Designing a nanobody against a Mesorhizobium DUF982 protein

Our target is a DUF982 domain-containing protein from an unclassified Mesorhizobium, possibly just one domain of it. The site is mostly helical, with loops at its edges, and mixes hydrophobic and polar side chains. All the structures and outcomes here are computed predictions, and none comes from an assay.

The target sequence: MSGIAYPGDLALLKQVFDRVCAEAGISVSSEQAERLSMTAMALFSDGEFDEAVLYERLRLVARSLPRKDRA

The starting nanobody: QVQLQESGGGLVQPGGSLRLSCSASGSVSIPLMMGWYRQALGKQRELVANIFIDGKTKYIDSVKGRFTISRDNAKNMVYLQMNSLKPEDTAVYFCNAVIFVRNLVSGINDYWGQGTQVTVSS

Structure prediction before any mutation:
């Protein structure tokens, strides 16, 4: 069952994604948020459901996004 | 407005096959993930299979080797090929999609279809 996306796991991913966007100043209406969402789903598809690991990995990716695309 | 519509359900004999289809309309983004759930009479809805934007697929153990999930990103379609059907596969099958939608309060959103009945009976 590892890697299968249950509704509770998806809710956690959404919460972590929104938190990272807010903290990095990335508007959820931006192209950068869309790119980050693809990275988030890639982690999820690899079976990563741990909140702390998801948060830290997404935070690092968010820091690497082009500065002018941030809010 | 994202809408999901299922089709392809029906009545089939044990050992038979059906192909379910689901279209996602109203969104310009390719879904991050699509999947199928099912709900048998008197039971809770259960996950059957997921397919991710990167093409990875996952299945619950009871359908592995019999069901195949696939997607057509150009048409925003997901399919479930169901082979070697058994009476215990009888259920309403629901399409699910997880989609990034720009200009919403939250960018990651999930959507559900109305369901299509699959009945496996002699």
């Amino acid at each position: 069952m590892s890697g299968i996306a249950y509704p509770g796991d998806l809710a956690l991913l959404k919460q972590v994604f929104d938190r990272v966007c807010a903290e990095a100043g990335i508007s959820v209406s931006s192209e950068q948020a869309e790119r980050l969402s693809m990275t988030a789903m890639a982690l999820f598809s690899d079976g990563e459901f741990d909140e702390a690991v998801l948060y830290e990995r997404l935070r690092l990716v968010a820091r690497s996004l082009p500065r002018k695309d941030r809010a | 407005q994202v809408q999901l519509q299922e089709s392809g359900g029906g009545l089939v004999q044990p050992g038979g096959s059906l192909r379910l289809s689901c279209s996602a309309s109203g969104s310009v983004s390719i879904p991050l993930m699509m999947g199928w759930y099912r709900q048998a009479l008197g039971k809770q809805r259960e996950l059957v299979a997921n397919i991710f934007i990167d093409g990875k697929t996952k299945y619950i153990d009871s359908v592995k080797g019999r069901f195949t999930i696939s997607r057509d990103n150009a048409k925003n379609m997901v399919y479930l090929q169901m082979n070697s059907l058994k009476p215990e596969d009888t259920a309403v099958y629901f399409c699910n999609a997880v989609i990034f939608v720009r200009n919403l309060v939250s960018g990651i959103n999930d959507y559900w279809g109305q369901g299509t009945q699959v009945t496996v009976s002699s």

Numbering runs sequentially along each chain rather than by an antibody scheme. Substitutions are always in the nanobody, and each candidate is built from, and compared with, the best design so far.

1. We begin with Gly107Tyr in CDR3, where glycine only brushes the target's Asp18 and Val28. With this substitution, affinity will probably fall sharply. No reliable bound arrangement emerges, perhaps because the loop needs glycine's small size or flexibility.

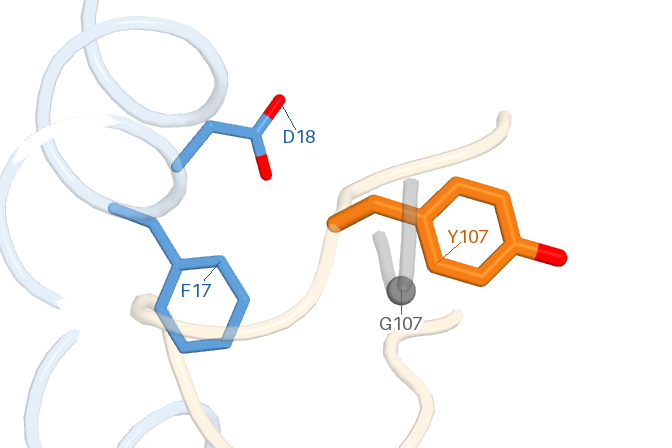
Gly107Tyr is overlaid on the earlier pose near the target's Phe17 and Asp18, with the old side chain gray, the new one orange and target residues blue. In every panel, a dashed line is a polar contact in that particular model; the text follows the consensus of the predictions, so the two can differ.

2. Next is Asn50Tyr in CDR2, where asparagine grazes the target's Ala5. Predicted affinity shows a steep decline from the best design so far. The binding position becomes uncertain, and we can only suspect that the ring is too bulky.

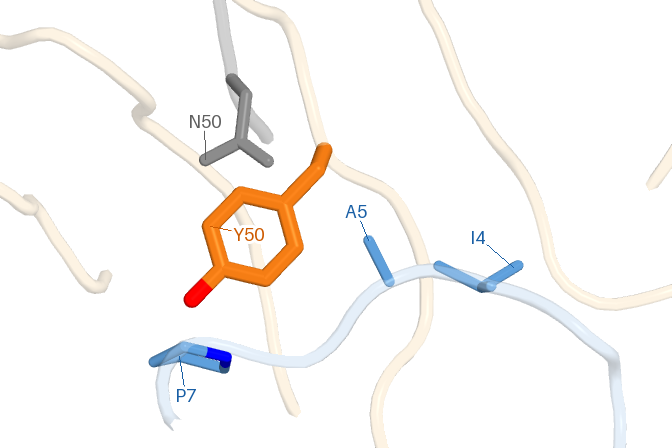
Asn50Tyr is shown with the target's Ile4, Ala5 and Pro7.

3. This candidate combines Lys58Ile and Tyr59Val in CDR2 with Gly107Tyr. Lys58 rests against the target's Gly3, Tyr59 skims its Ile4, and Gly107 brushes its Asp18 and Val28. Binding-wise, the variant is predicted to be impaired. Ile58 makes only faint contacts and Val59 none that persist. Tyr107 meets the target's Phe17, Cys21, Val28 and Ala33 and hydrogen-bonds with its Asp18 and Ile26, so the contacts alone do not explain the decline.

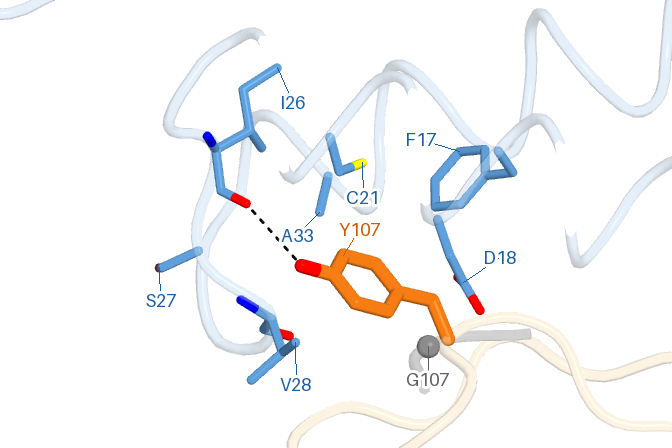
Gly107Tyr is shown with target residues including Phe17, Asp18, Cys21, Ile26 and Val28.

4. Now we try Met33Glu in CDR1 with Phe100Lys and Ser106Val in CDR3. Met33 lies against the target's Met41, Phe100 covers its Phe17, Ala33, Glu34 and Ser37, and Ser106 hydrogen-bonds to its Asp18. These substitutions are expected to leave the nanobody far less able to bind. No dependable complex forms in the model. Putting charges into two hydrophobic contacts is a plausible cause, though we cannot separate the three changes.

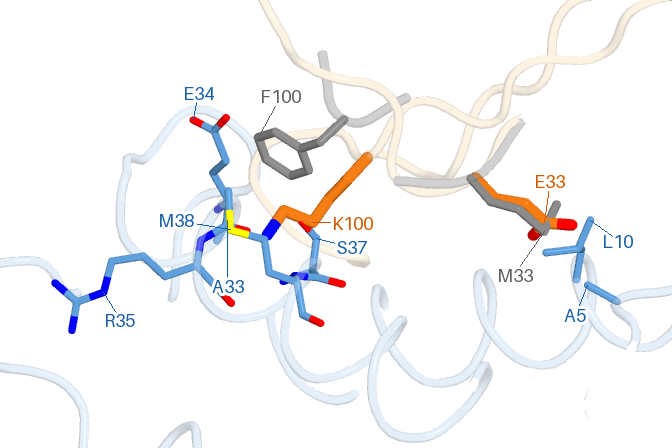
Phe100Lys and Met33Glu are overlaid on the earlier pose near target residues including Leu10, Ala33, Glu34 and Ser37.

5. Here CDR3 receives Phe100Tyr and Asp110Ile. Phe100 sits on the target's Phe17, Ala33, Glu34 and Ser37, while Asp110 has no lasting partner. With this pair, affinity will probably increase, and we carry both forward. Tyr100 keeps the ring's contacts and adds a hydrogen bond to the target's Val28 backbone. Ile110 supplies a nonpolar surface for the target's Leu10 and Lys14, whose side chain is largely hydrocarbon. Either or both may help.

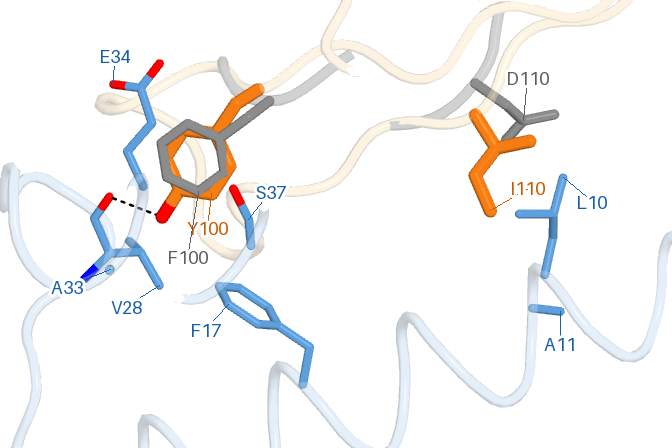
Phe100Tyr and Asp110Ile are shown with target residues including Leu10, Phe17, Val28 and Ser37.

6. We test Gly107Tyr in this background, where glycine just grazes the target's Val28. Predicted affinity drops far below that of the best design so far. The new ring contacts target residues including Phe17, Cys21 and Val28 and hydrogen-bonds to the target's Ile26 backbone. However, the nanobody's Tyr100 loses the target's Phe17 and Ser37, and its Val98 loses the target's Leu10. The added bulk seems to unsettle more useful contacts.

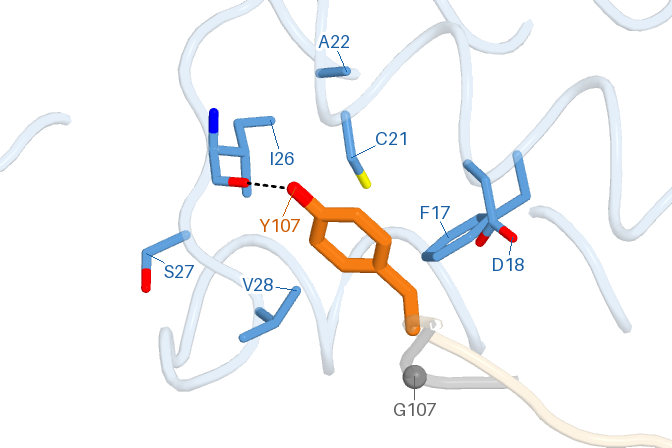
Gly107Tyr is shown with target residues including Phe17, Asp18, Cys21 and Ile26.

7. Tyr100His changes the ring that covers the target's Phe17, Ala33, Glu34 and Ser37 and bonds to its Val28 backbone. Binding-wise, the modelled variant is impaired. Histidine retains only the target's Ala33 and Glu34. Its smaller, more polar ring probably cannot span the patch.

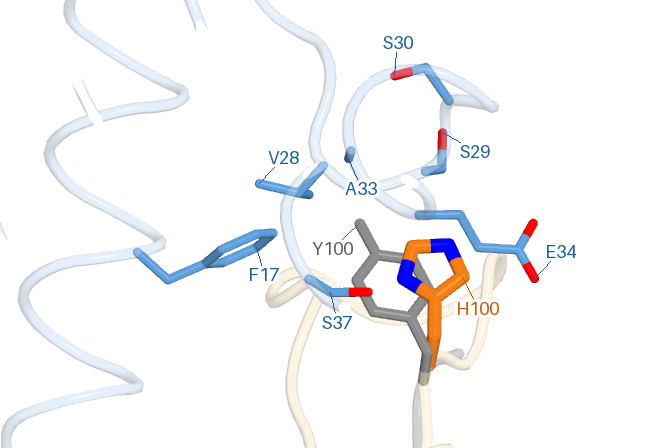
Tyr100His is shown with target residues including Phe17, Val28, Ala33, Glu34 and Ser37.

8. This candidate pairs Leu32Met in CDR1 with Tyr100Arg. Leu32 leans on the target's Met41, and Tyr100 spans the patch from its Phe17 to its Ser37. The pair is predicted to leave the nanobody less able to bind. Met32 keeps the target's Met41 and adds its Ser37, but Arg100 holds only its Ala33 and Glu34. Length and positive charge appear to be poor replacements for the ring.

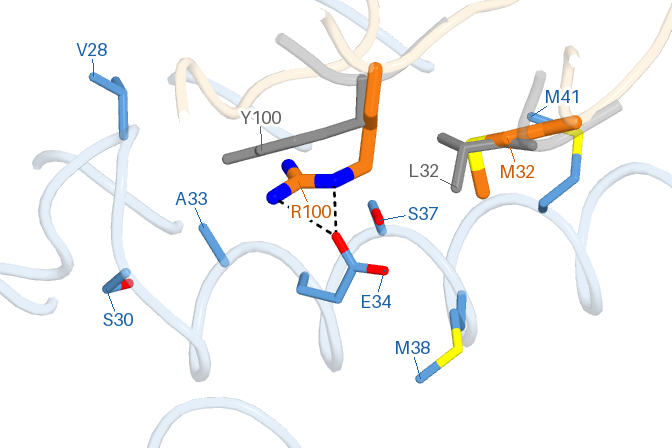
Tyr100Arg and Leu32Met are shown with target residues including Ala33, Glu34, Ser37 and Met41.

9. Next come Asn50Gln and Tyr100Gly. Asn50 lightly touches the target's Phe44, while Tyr100 occupies the patch beside its Phe17. With these substitutions, affinity will probably decrease greatly. Gln50 stays marginal, Gly100 has no stable contact, and the nanobody's Arg102 leaves the target's Ser29. Vacating the aromatic position is the likelier cause.

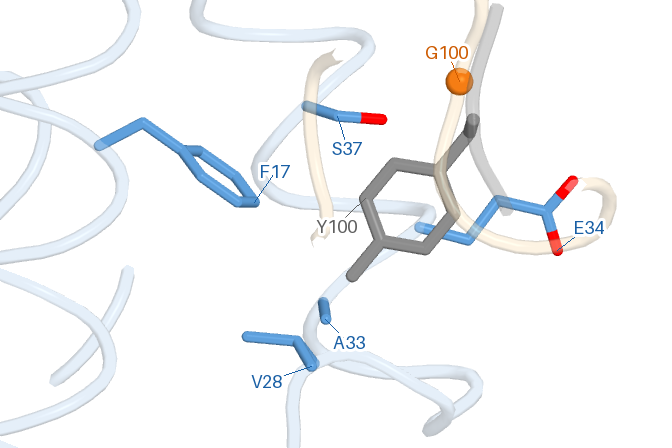
Tyr100Gly is shown with the target's Phe17, Val28, Ala33, Glu34 and Ser37.

10. We combine Asn96Val and Tyr100Ile in CDR3. Asn96 skims the target's Leu10, and Tyr100 has its ring contacts and the bond to the target's Val28. Computed affinity declines steeply from the best design so far. Val96 remains peripheral, and Ile100 reaches only the target's Glu34. This suggests that position 100 needs a broad, flat shape as well as hydrophobicity.

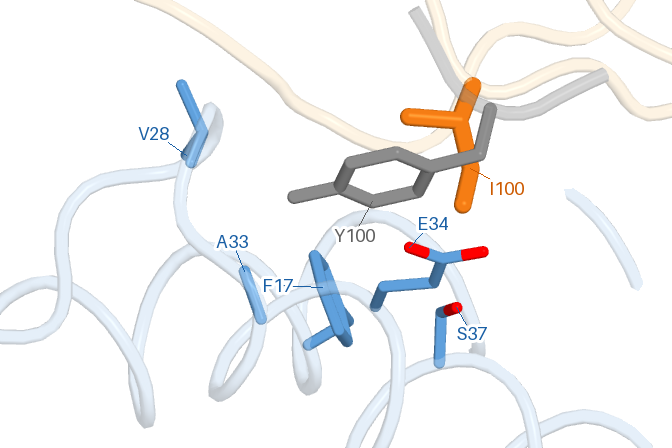
Tyr100Ile is shown with the target's Phe17, Val28, Ala33, Glu34 and Ser37.

11. Lys58Asn alters a CDR2 residue now in only glancing contact with the target's Ser45 and Asp46. Binding-wise, the variant is predicted to be improved, and we keep it. Asn58 hydrogen-bonds to the target's Ser45 backbone. A short amide probably holds that geometry more readily than a long, mobile lysine.

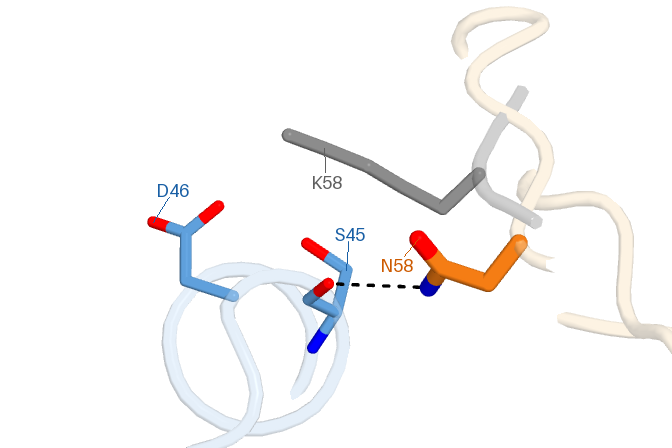
Lys58Asn is shown with the target's Ser45 and Asp46.

12. Now consider Ile108Thr in CDR3. Ile108 nestles against the target's Lys14, Phe17 and Ser37, and its backbone hydrogen-bonds to that lysine. The substitution is expected to leave the nanobody much less able to bind. The model finds no convincing placement. Threonine is also branched, but smaller and polar, so hydrophobic coverage here probably matters.

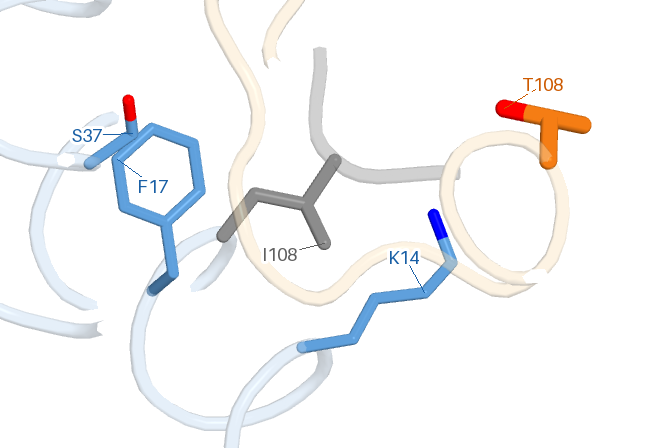
Ile108Thr is overlaid on the earlier pose near the target's Lys14, Phe17 and Ser37.

13. Tyr100Ser and Ile108Val change two residues that both touch the target's Phe17 and Ser37. With this pair, affinity will probably fall a long way. The bound arrangement is unresolved. Shrinking both side chains presumably leaves their shared patch poorly covered.

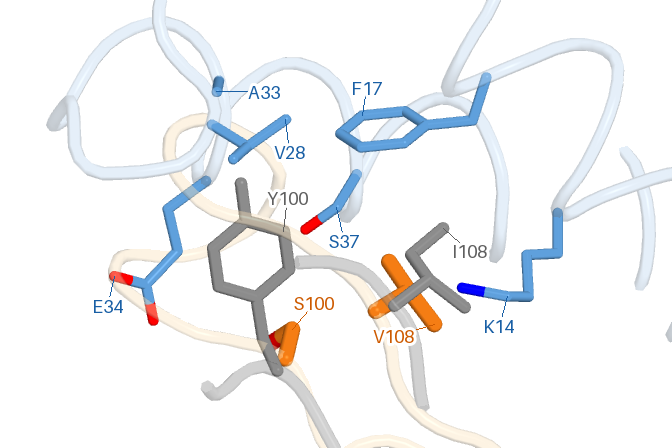
Tyr100Ser and Ile108Val are overlaid on the earlier pose near target residues including Lys14, Phe17 and Ser37.

14. Asn58Tyr replaces the amide bonded to the target's Ser45 backbone. Predicted affinity lands far below that of the best design so far. Tyr58 merely grazes the target's Met1, and the nanobody's Lys56 also loses its hold on the target's Ser45. The ring seems too large for this polar arrangement.

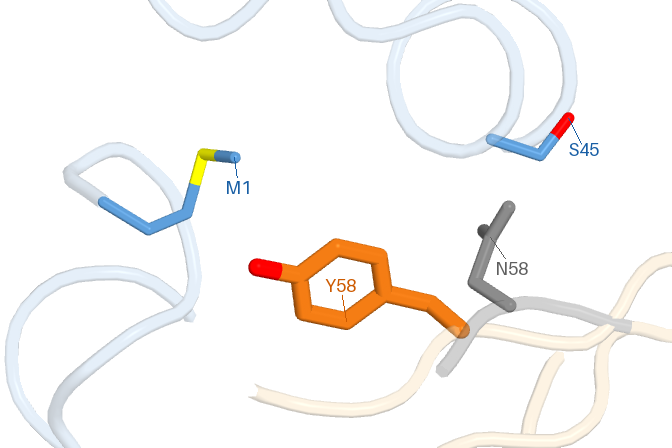
Asn58Tyr is shown with the target's Met1 and Ser45.

15. This candidate carries Met33Ala, Val101Ser and Ser106Pro. Met33 contacts the target's Leu10 and Met41, Val101 in CDR3 has no regular partner, and Ser106 hydrogen-bonds to the target's Lys14 and Asp18. Binding-wise, the modelled variant is improved, and all three go forward. Ala33 keeps the target's Met41, Ser101 brushes its Val28, and Pro106 trades the hydrogen bonds for contact with its Ser29. The nanobody's Tyr100 gains a bond to the target's Ser30 backbone. Proline may steady the loop, but no substitution is tested alone.

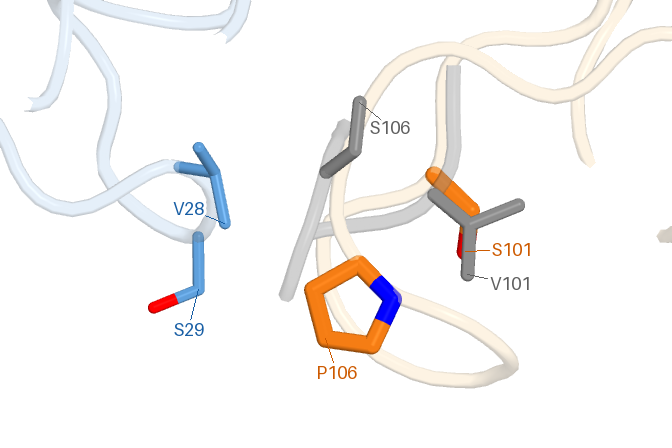
Ser106Pro and Val101Ser are shown near the target's Val28 and Ser29, with the old nanobody overlaid on the new pose.

16. We try Leu32Trp, Tyr100Asn and Ile108Trp. Leu32 meets the target's Ser37 and Met41, while Tyr100 and Ile108 share its Phe17 and Ser37. The trio is predicted to leave the nanobody far less able to bind. Trp32 shifts toward the target's Glu34 and Met38, Trp108 spreads from its Leu13 to its Met41, and Asn100 makes only weak contacts. The nanobody's Ala33 and Val98 both lose the target's Met41. Bulk elsewhere apparently cannot make up for tyrosine, and may crowd its neighbors.

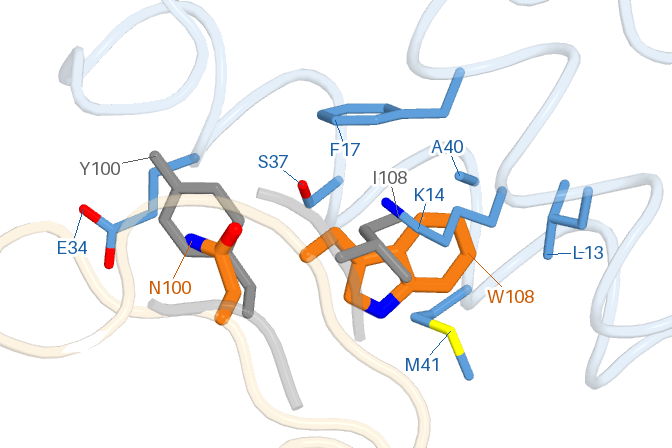
Ile108Trp and Tyr100Asn are shown with target residues including Leu13, Phe17, Ser37 and Met41.

17. Next are Asn96Tyr and Pro106Lys. Asn96 skims the target's Leu10, and Pro106 rests on its Ser29. With these substitutions, affinity will probably drop substantially. Tyr96 now presses against the target's Leu10, and Lys106 reaches its Val28 and Ser29. Yet the nanobody's Val98 loses that leucine, and its Tyr100 loses the bond to the target's Ser30. Crowding or a looser loop could be responsible.

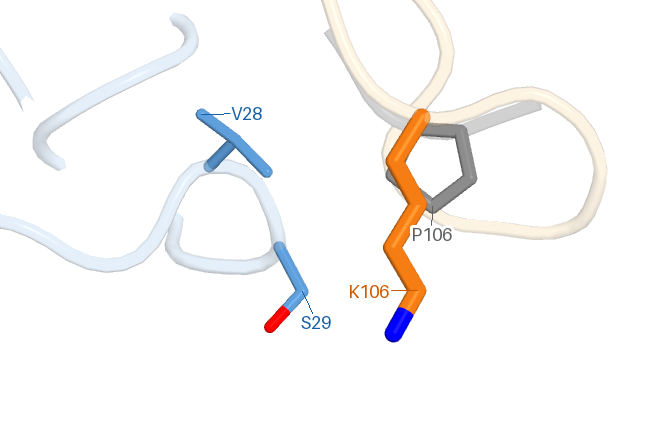
Pro106Lys is shown with the target's Val28 and Ser29.

18. Here CDR3 receives Val98Asn, Gly107Ala and Ile110Val. Val98 touches the target's Leu10 and Met41, Gly107 brushes its Phe17 and Val28, and Ile110 lies on its Leu10 and Lys14. Computed affinity shows a large decline from the best design so far. Ala107 settles against the target's Val28, but Asn98 makes only faint contacts and Val110 keeps just the target's Lys14. The nanobody's framework Tyr37 also loses the target's Tyr6 and Leu10. Uncovering that leucine is a likely contributor.

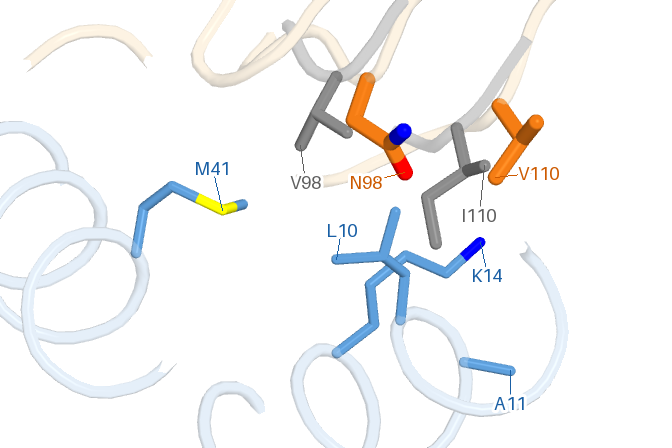
Ile110Val and Val98Asn are shown with the target's Leu10, Ala11, Lys14 and Met41.

The best design overall is candidate 15, carrying Met33Ala, Lys58Asn, Phe100Tyr, Val101Ser, Ser106Pro and Asp110Ile. It is predicted to bind far better than the starting nanobody, with a confidently modelled interface.

Its sequence: QVQLQESGGGLVQPGGSLRLSCSASGSVSIPLAMGWYRQALGKQRELVANIFIDGKTNYIDSVKGRFTISRDNAKNMVYLQMNSLKPEDTAVYFCNAVIYSRNLVPGINIYWGQGTQVTVSS

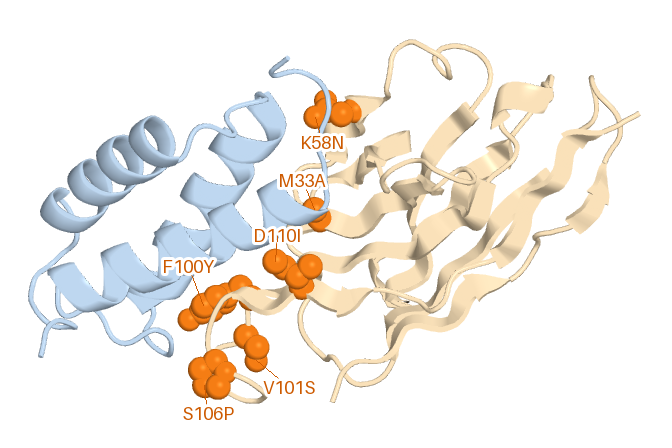
The whole final complex is shown with the target pale blue, the nanobody pale orange and the side chains that differ from the start as orange spheres.

So what does this target want? The predictions favor an aromatic ring at nanobody position 100, with tyrosine covering the target's Phe17, Ala33, Glu34 and Ser37 and bonding to its Val28 and Ser30 backbone. Beside it, they favor a hydrophobic isoleucine at 108. The nanobody's Val98 and Ile110 give nonpolar cover to the target's Leu10, helped by framework Tyr37 and Trp112, while its Leu32, Ala33 and Phe52 gather around the target's Met41. At position 58, a short amide suits the target's Ser45 backbone, next to the salt bridge from the nanobody's Lys56 to the target's Asp46. Proline at 106 belongs to a favored combination, though its own contribution is uncertain.

The predictions argue against tyrosine at nanobody positions 50, 58 and 107, against smaller or nonaromatic residues at 100, and against a polar side chain at 108. They also disfavor new contacts that come at the expense of those already holding the target's Phe17, Leu10 and Met41.